# Fitting an antibody to the SsrA-binding protein of Mesoplasma florum

A glutamate sits on a loop of the SsrA-binding protein of Mesoplasma florum, ringed by hydrogen bonds from the heavy chain of our starting antibody Fv. The light chain lies mainly against neighboring strands. All structures and binding changes here come from computation, and none has been measured.

Target: MGEHVIALNKKAKFNYEILETWEAGIELYGPEIKSIRNHEANIAEAFILIRKKEAFLINANIKKYDYANFVKGIDPLRTRKLLLHKKEINKILKRVMLEKLTIVPLRLYLKGNYAKLEIGLGRGKKIHDKRETIKKRDIERKEMRKYKY

Starting design: VH: DVQLQESGPSLVKPSQTLSLTCSVTGDSITSRTWSWIRKFPGNRLEYMGYVFNKDNQYYNPSLKSRISITRDTSKNQYYLDLNSVTTEDTATYYCANYSGDYWGQGTLVTVSA VL: DIVLTQSPATLSVTPGNSVSLSCRASQSVILVLHWYQQKSHESPRLLIKAVSQRMSGIPSRFSGSGSGTDFTLSINSVETEDFGMYFCQQALESPRTFGGGTKLEIK

Binder residues are marked heavy-chain or light-chain, and the rest belong to the target. Numbering is sequential along each chain and follows no antibody scheme. Each mutant is built on and compared with the running best, initially the starting design.

## 1. Heavy-chain D27I, light-chain L31G and V51A

Problem: What do these replacements in CDR-H1, CDR-L1 and CDR-L2 do together?

Solution: They bring a predicted gain, and the mutant becomes the running best. Heavy-chain position 27 gives up a faint contact with K11. The smaller light-chain G31 and A51 both graze R51, and light-chain A50 now rests against F47. Less bulk may let the light chain settle onto the strands, but no single replacement can be credited.

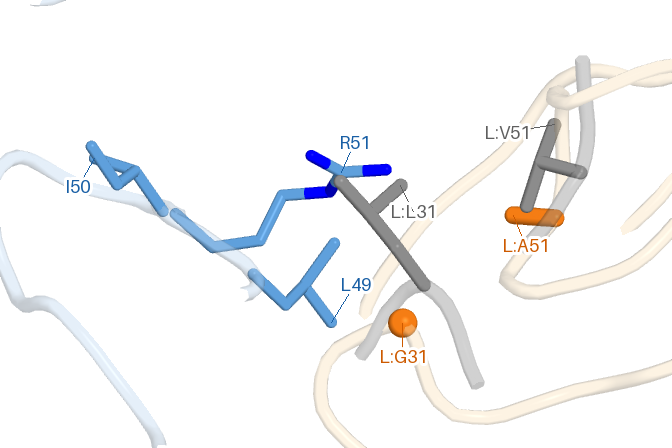
Light-chain L31G and V51A near L49, I50 and R51, with old side chains gray, new ones orange and target residues blue. In every panel, a dashed line is a polar contact in that particular model; the description keeps to bonds found in a majority of the models.

## 2. Heavy-chain Q57E

Problem: Does a negative charge at this CDR-H2 position matter?

Solution: Predicted binding is about level, so the running best stands. Glutamine and glutamate alike only brush K64 and P76, and no salt bridge forms.

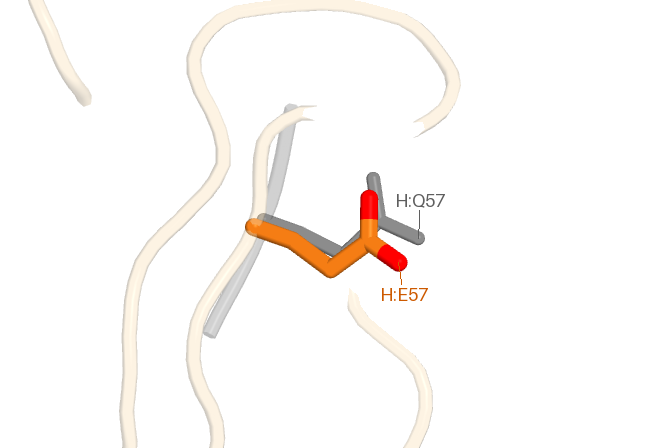
Heavy-chain Q57E, with no target residue near enough to draw.

## 3. Heavy-chain F52S

Problem: What happens when a CDR-H2 ring gives way to serine?

Solution: The replacement is computed to be unfavorable and is dropped. Phenylalanine lies against N42, whereas serine hydrogen-bonds to N61. The ring's broad surface seems worth more than that bond.

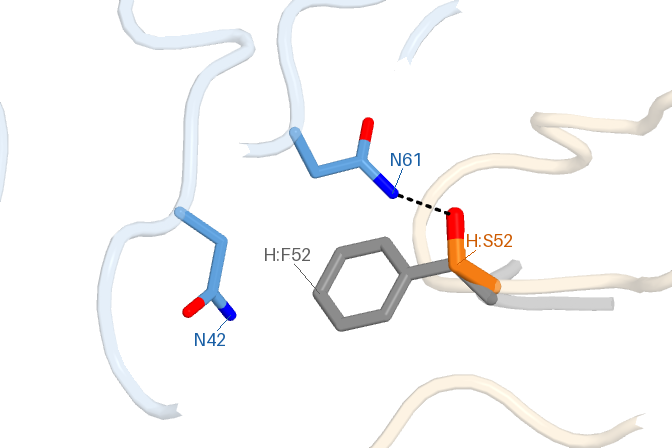
Heavy-chain F52S beside N42 and N61.

## 4. Heavy-chain I27D, T33S and N56S

Problem: How does the design respond to its original aspartate plus serines in CDR-H1 and CDR-H2?

Solution: With a predicted loss, so none is kept. Heavy-chain D27 grazes K11 again, and heavy-chain S33 trades packing against L77 for a hydrogen bond to N61. Heavy-chain S56 loses the asparagine's bond to N61 and only skims P76. Thinner packing may be responsible, though the effects cannot be separated.

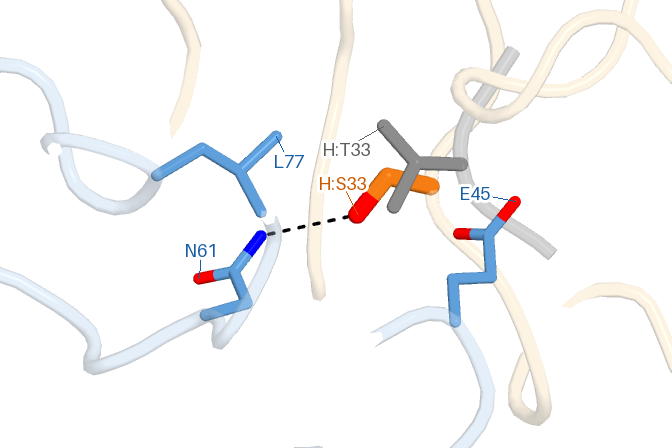
Heavy-chain T33S with E45, N61 and L77.

## 5. Heavy-chain Y58F

Problem: What is this CDR-H2 hydroxyl worth?

Solution: Its removal is computed to be neutral, and tyrosine stays. Phenylalanine still leans on D75 and also meets G73, suggesting that the ring supplies the useful contact.

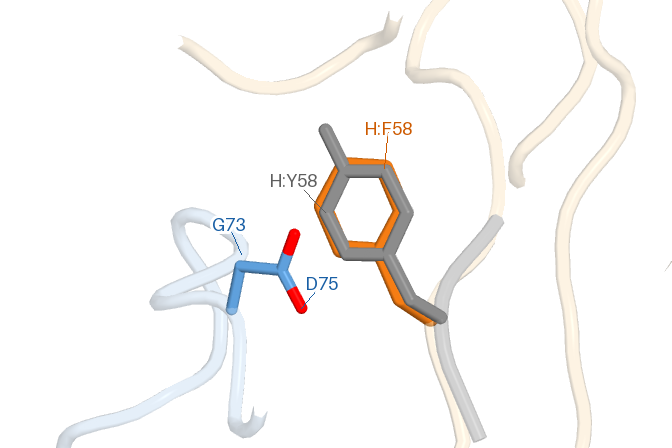
Heavy-chain Y58F beside G73 and D75.

## 6. Heavy-chain Y50N

Problem: What if another CDR-H2 tyrosine becomes asparagine?

Solution: The prediction hardly moves, and the running best is unchanged. Tyrosine presses against D75 and L77, hydrogen-bonding to the former and to the latter's backbone, while asparagine scarcely reaches L77. A new bond from heavy-chain T33 to N61 might compensate, but the contacts do not readily explain this tolerance.

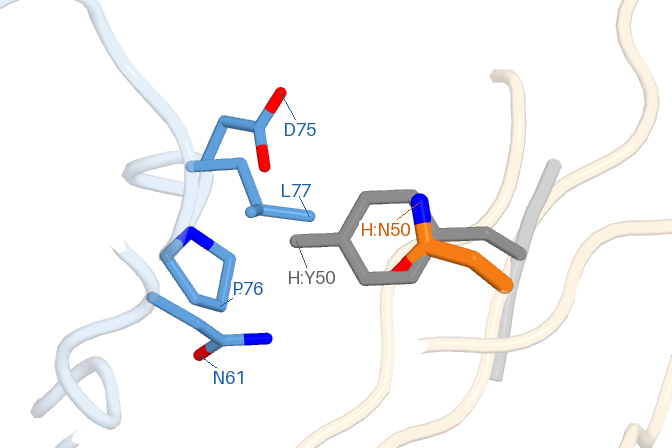
Heavy-chain Y50N among N61, D75, P76 and L77.

## 7. Light-chain K49V

Problem: How does valine compare with this framework lysine?

Solution: No clear change is predicted, so lysine remains. Valine sits against F47, which lysine only brushes in the running best. The nonpolar pairing is chemically sensible, yet brings no evident benefit.

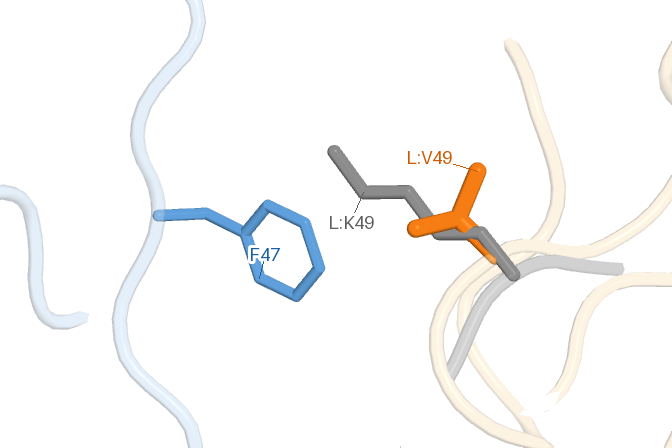
Light-chain K49V next to F47.

## 8. Heavy-chain T33R, Y50L and D55Y

Problem: What comes of arginine in CDR-H1 with leucine and tyrosine in CDR-H2?

Solution: A predicted loss, and the mutant is set aside. Heavy-chain R33 bonds to the backbones of A44 and N59, but heavy-chain L50 lacks the hydrogen bonds to D75 and L77, and heavy-chain Y55 replaces a salt bridge to K63 with packing. Heavy-chain Y58 and light-chain S94 also stop packing against D75. Since mutant 6 tolerates losing the same tyrosine, that loss alone is a doubtful explanation.

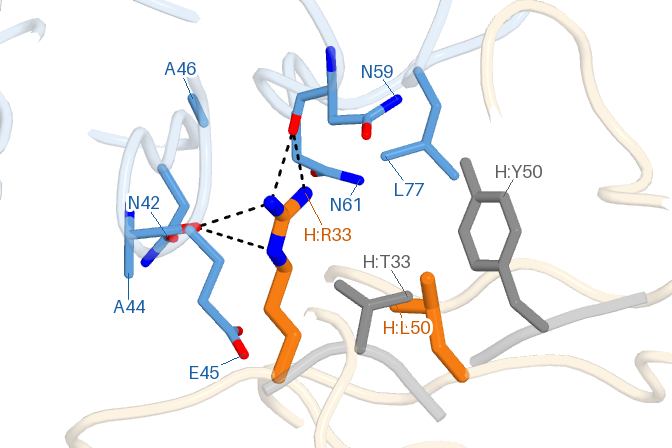
Heavy-chain T33R and Y50L near A44, E45, N59, N61 and L77.

## 9. Heavy-chain S99R

Problem: What does a positive charge do in CDR-H3?

Solution: It is computed to make little difference and is not adopted. Serine hydrogen-bonds to E45, whereas arginine lies against it without a salt bridge, and heavy-chain N97 loses its own bond to E45. Added packing may offset the lost bonds.

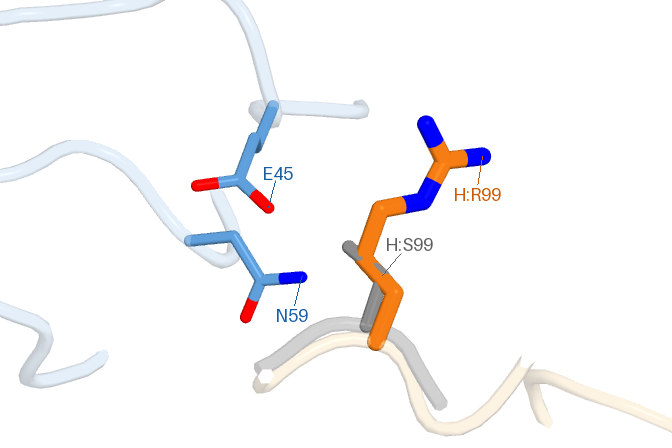
Heavy-chain S99R with E45 and N59.

## 10. Heavy-chain T33I, D55G and Y58S

Problem: How does isoleucine in CDR-H1 fare alongside glycine and serine in CDR-H2?

Solution: The set is computed to be unfavorable and is discarded. Heavy-chain I33 adds packing against N61, but heavy-chain G55 and S58 lose hold of K63 and D75, respectively. The hydrogen bond from light-chain S94 to D75 also disappears. As in mutant 8, looser contact with these charged residues is a plausible cause.

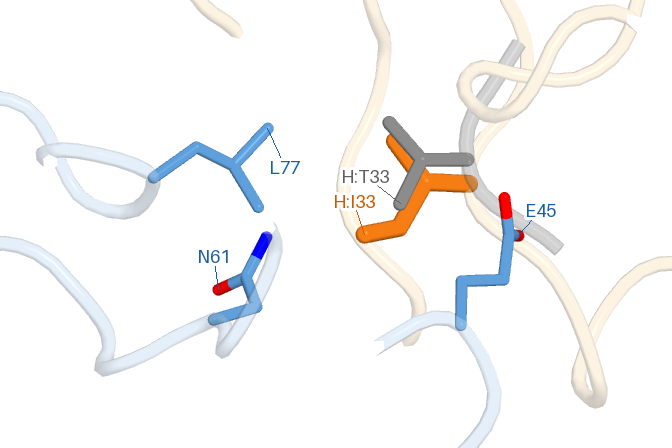
Heavy-chain T33I beside E45, N61 and L77.

## 11. Light-chain L92F

Problem: What follows when a CDR-L3 leucine turns aromatic?

Solution: A predicted gain, making this the running best. Phenylalanine keeps the packing against T79 and adds a hydrogen bond to it through its own backbone, while light-chain K49 settles against F47. The ring may seat the loop better, outweighing the bonds to E45 lost by heavy-chain N97 and S99.

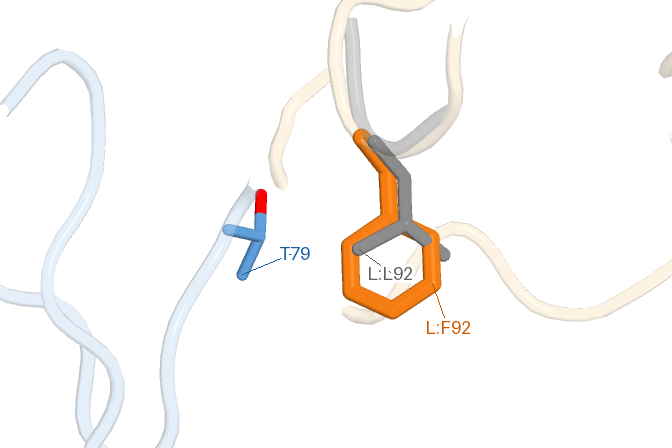
Light-chain L92F next to T79.

## 12. Light-chain S94D

Problem: How does aspartate serve in place of this CDR-L3 serine?

Solution: The predicted loss is large, and serine stays. Serine nestles against D75 and hydrogen-bonds to it, whereas aspartate brings negative charge up to negative charge. Repulsion probably drives the accompanying shift in the binder's pose, in which heavy-chain Y58 comes off D75 and heavy-chain Y50 loses its bond to the L77 backbone.

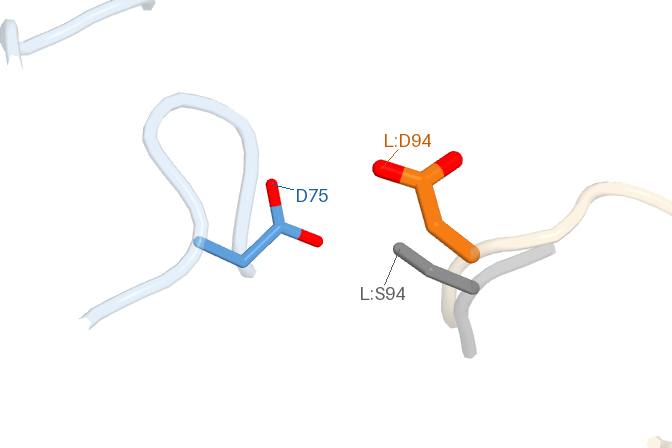
Light-chain S94D near D75, with the old binder overlaid on the new pose.

## 13. Light-chain I30L

Problem: Does the position of a side-chain branch matter in CDR-L1?

Solution: Moving it is computed to be unfavorable, so isoleucine is retained. Leucine preserves the contact with F56 and adds packing and a backbone hydrogen bond with R51, while heavy-chain bonds to E45 rearrange. These contacts do not account for the loss.

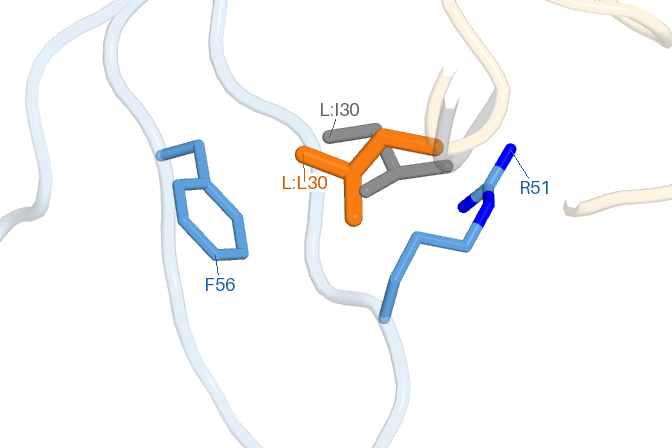
Light-chain I30L with R51 and F56.

## 14. Heavy-chain N56Y

Problem: What is the effect of tyrosine at this CDR-H2 position?

Solution: It is computed to be strongly unfavorable, and the running best holds. Tyrosine keeps asparagine's contacts with N61, K63 and P76 and adds a bond to the I62 backbone. However, heavy-chain Y50 loses its bond to the L77 backbone, and heavy-chain Y58 its packing against D75. Accommodating the ring apparently disturbs its neighbors.

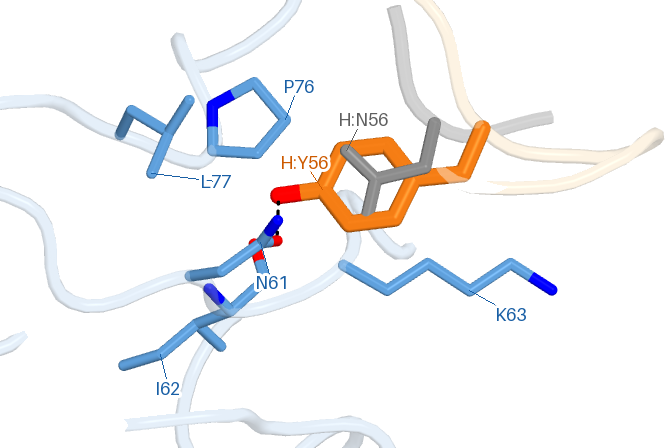
Heavy-chain N56Y among N61, I62, K63, P76 and L77.

## 15. Light-chain V32L

Problem: What does an extra carbon do at this CDR-L1 position?

Solution: It yields a predicted gain and is carried forward. Valine rests against I58, while leucine spans both I58 and F47. Fuller coverage of this hydrophobic patch probably outweighs the contacts with E45 lost by heavy-chain R32 and T33.

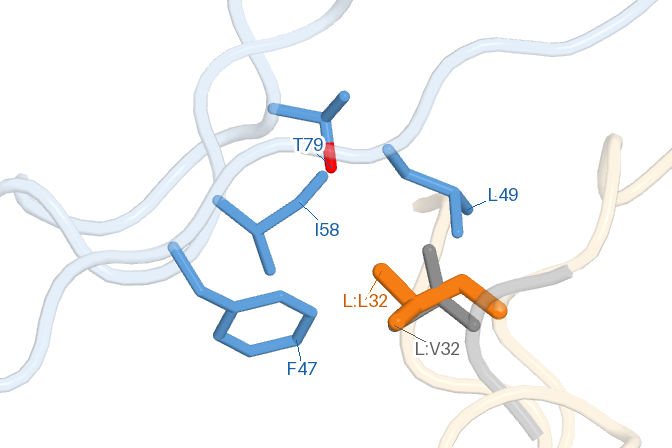
Light-chain V32L near F47, L49, I58 and T79.

## What this target wants

Mutant 15 is the overall best, with a large predicted gain over the start. It carries heavy-chain D27I and light-chain L31G, V32L, V51A and L92F.

Final design: VH: DVQLQESGPSLVKPSQTLSLTCSVTGISITSRTWSWIRKFPGNRLEYMGYVFNKDNQYYNPSLKSRISITRDTSKNQYYLDLNSVTTEDTATYYCANYSGDYWGQGTLVTVSA VL: DIVLTQSPATLSVTPGNSVSLSCRASQSVIGLLHWYQQKSHESPRLLIKAASQRMSGIPSRFSGSGSGTDFTLSINSVETEDFGMYFCQQAFESPRTFGGGTKLEIK

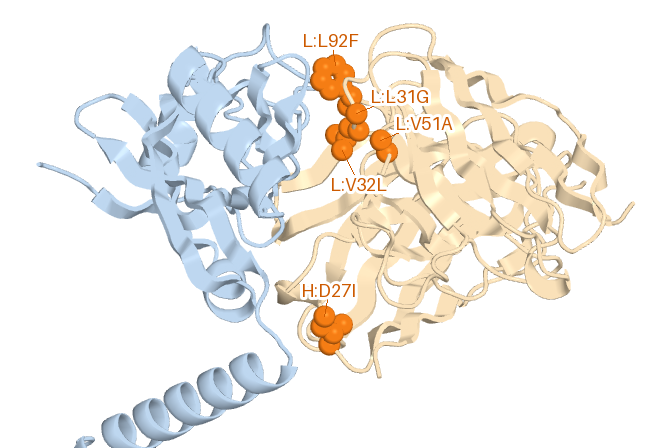
The final complex, with the target pale blue, the binder pale orange and side chains that differ from the start as orange spheres.

On the strands, the predictions favor well-fitted hydrophobic side chains: light-chain I30 against L49, R51 and F56, light-chain L32 across F47 and I58, and light-chain F92 against F56 and the loop residue T79. Small residues at light-chain positions 31 and 51 are supported only as part of a group.

On the loops, they favor a small, neutral hydrogen-bond donor at light-chain position 94 and a ring at heavy-chain position 58, both facing D75. They also favor a ring at heavy-chain position 52, against N42 and N61, and a mid-sized amide at heavy-chain position 56, bonded to N61. Heavy-chain Y50 and Y98 cover L77, although the former can give way to asparagine and the latter is untested. E45, so prominent at first, is absent from the main final contacts.

The predictions argue against an acid facing D75, a bulky ring at heavy-chain position 56, serine at heavy-chain position 52, and judging a replacement only by the contacts it adds.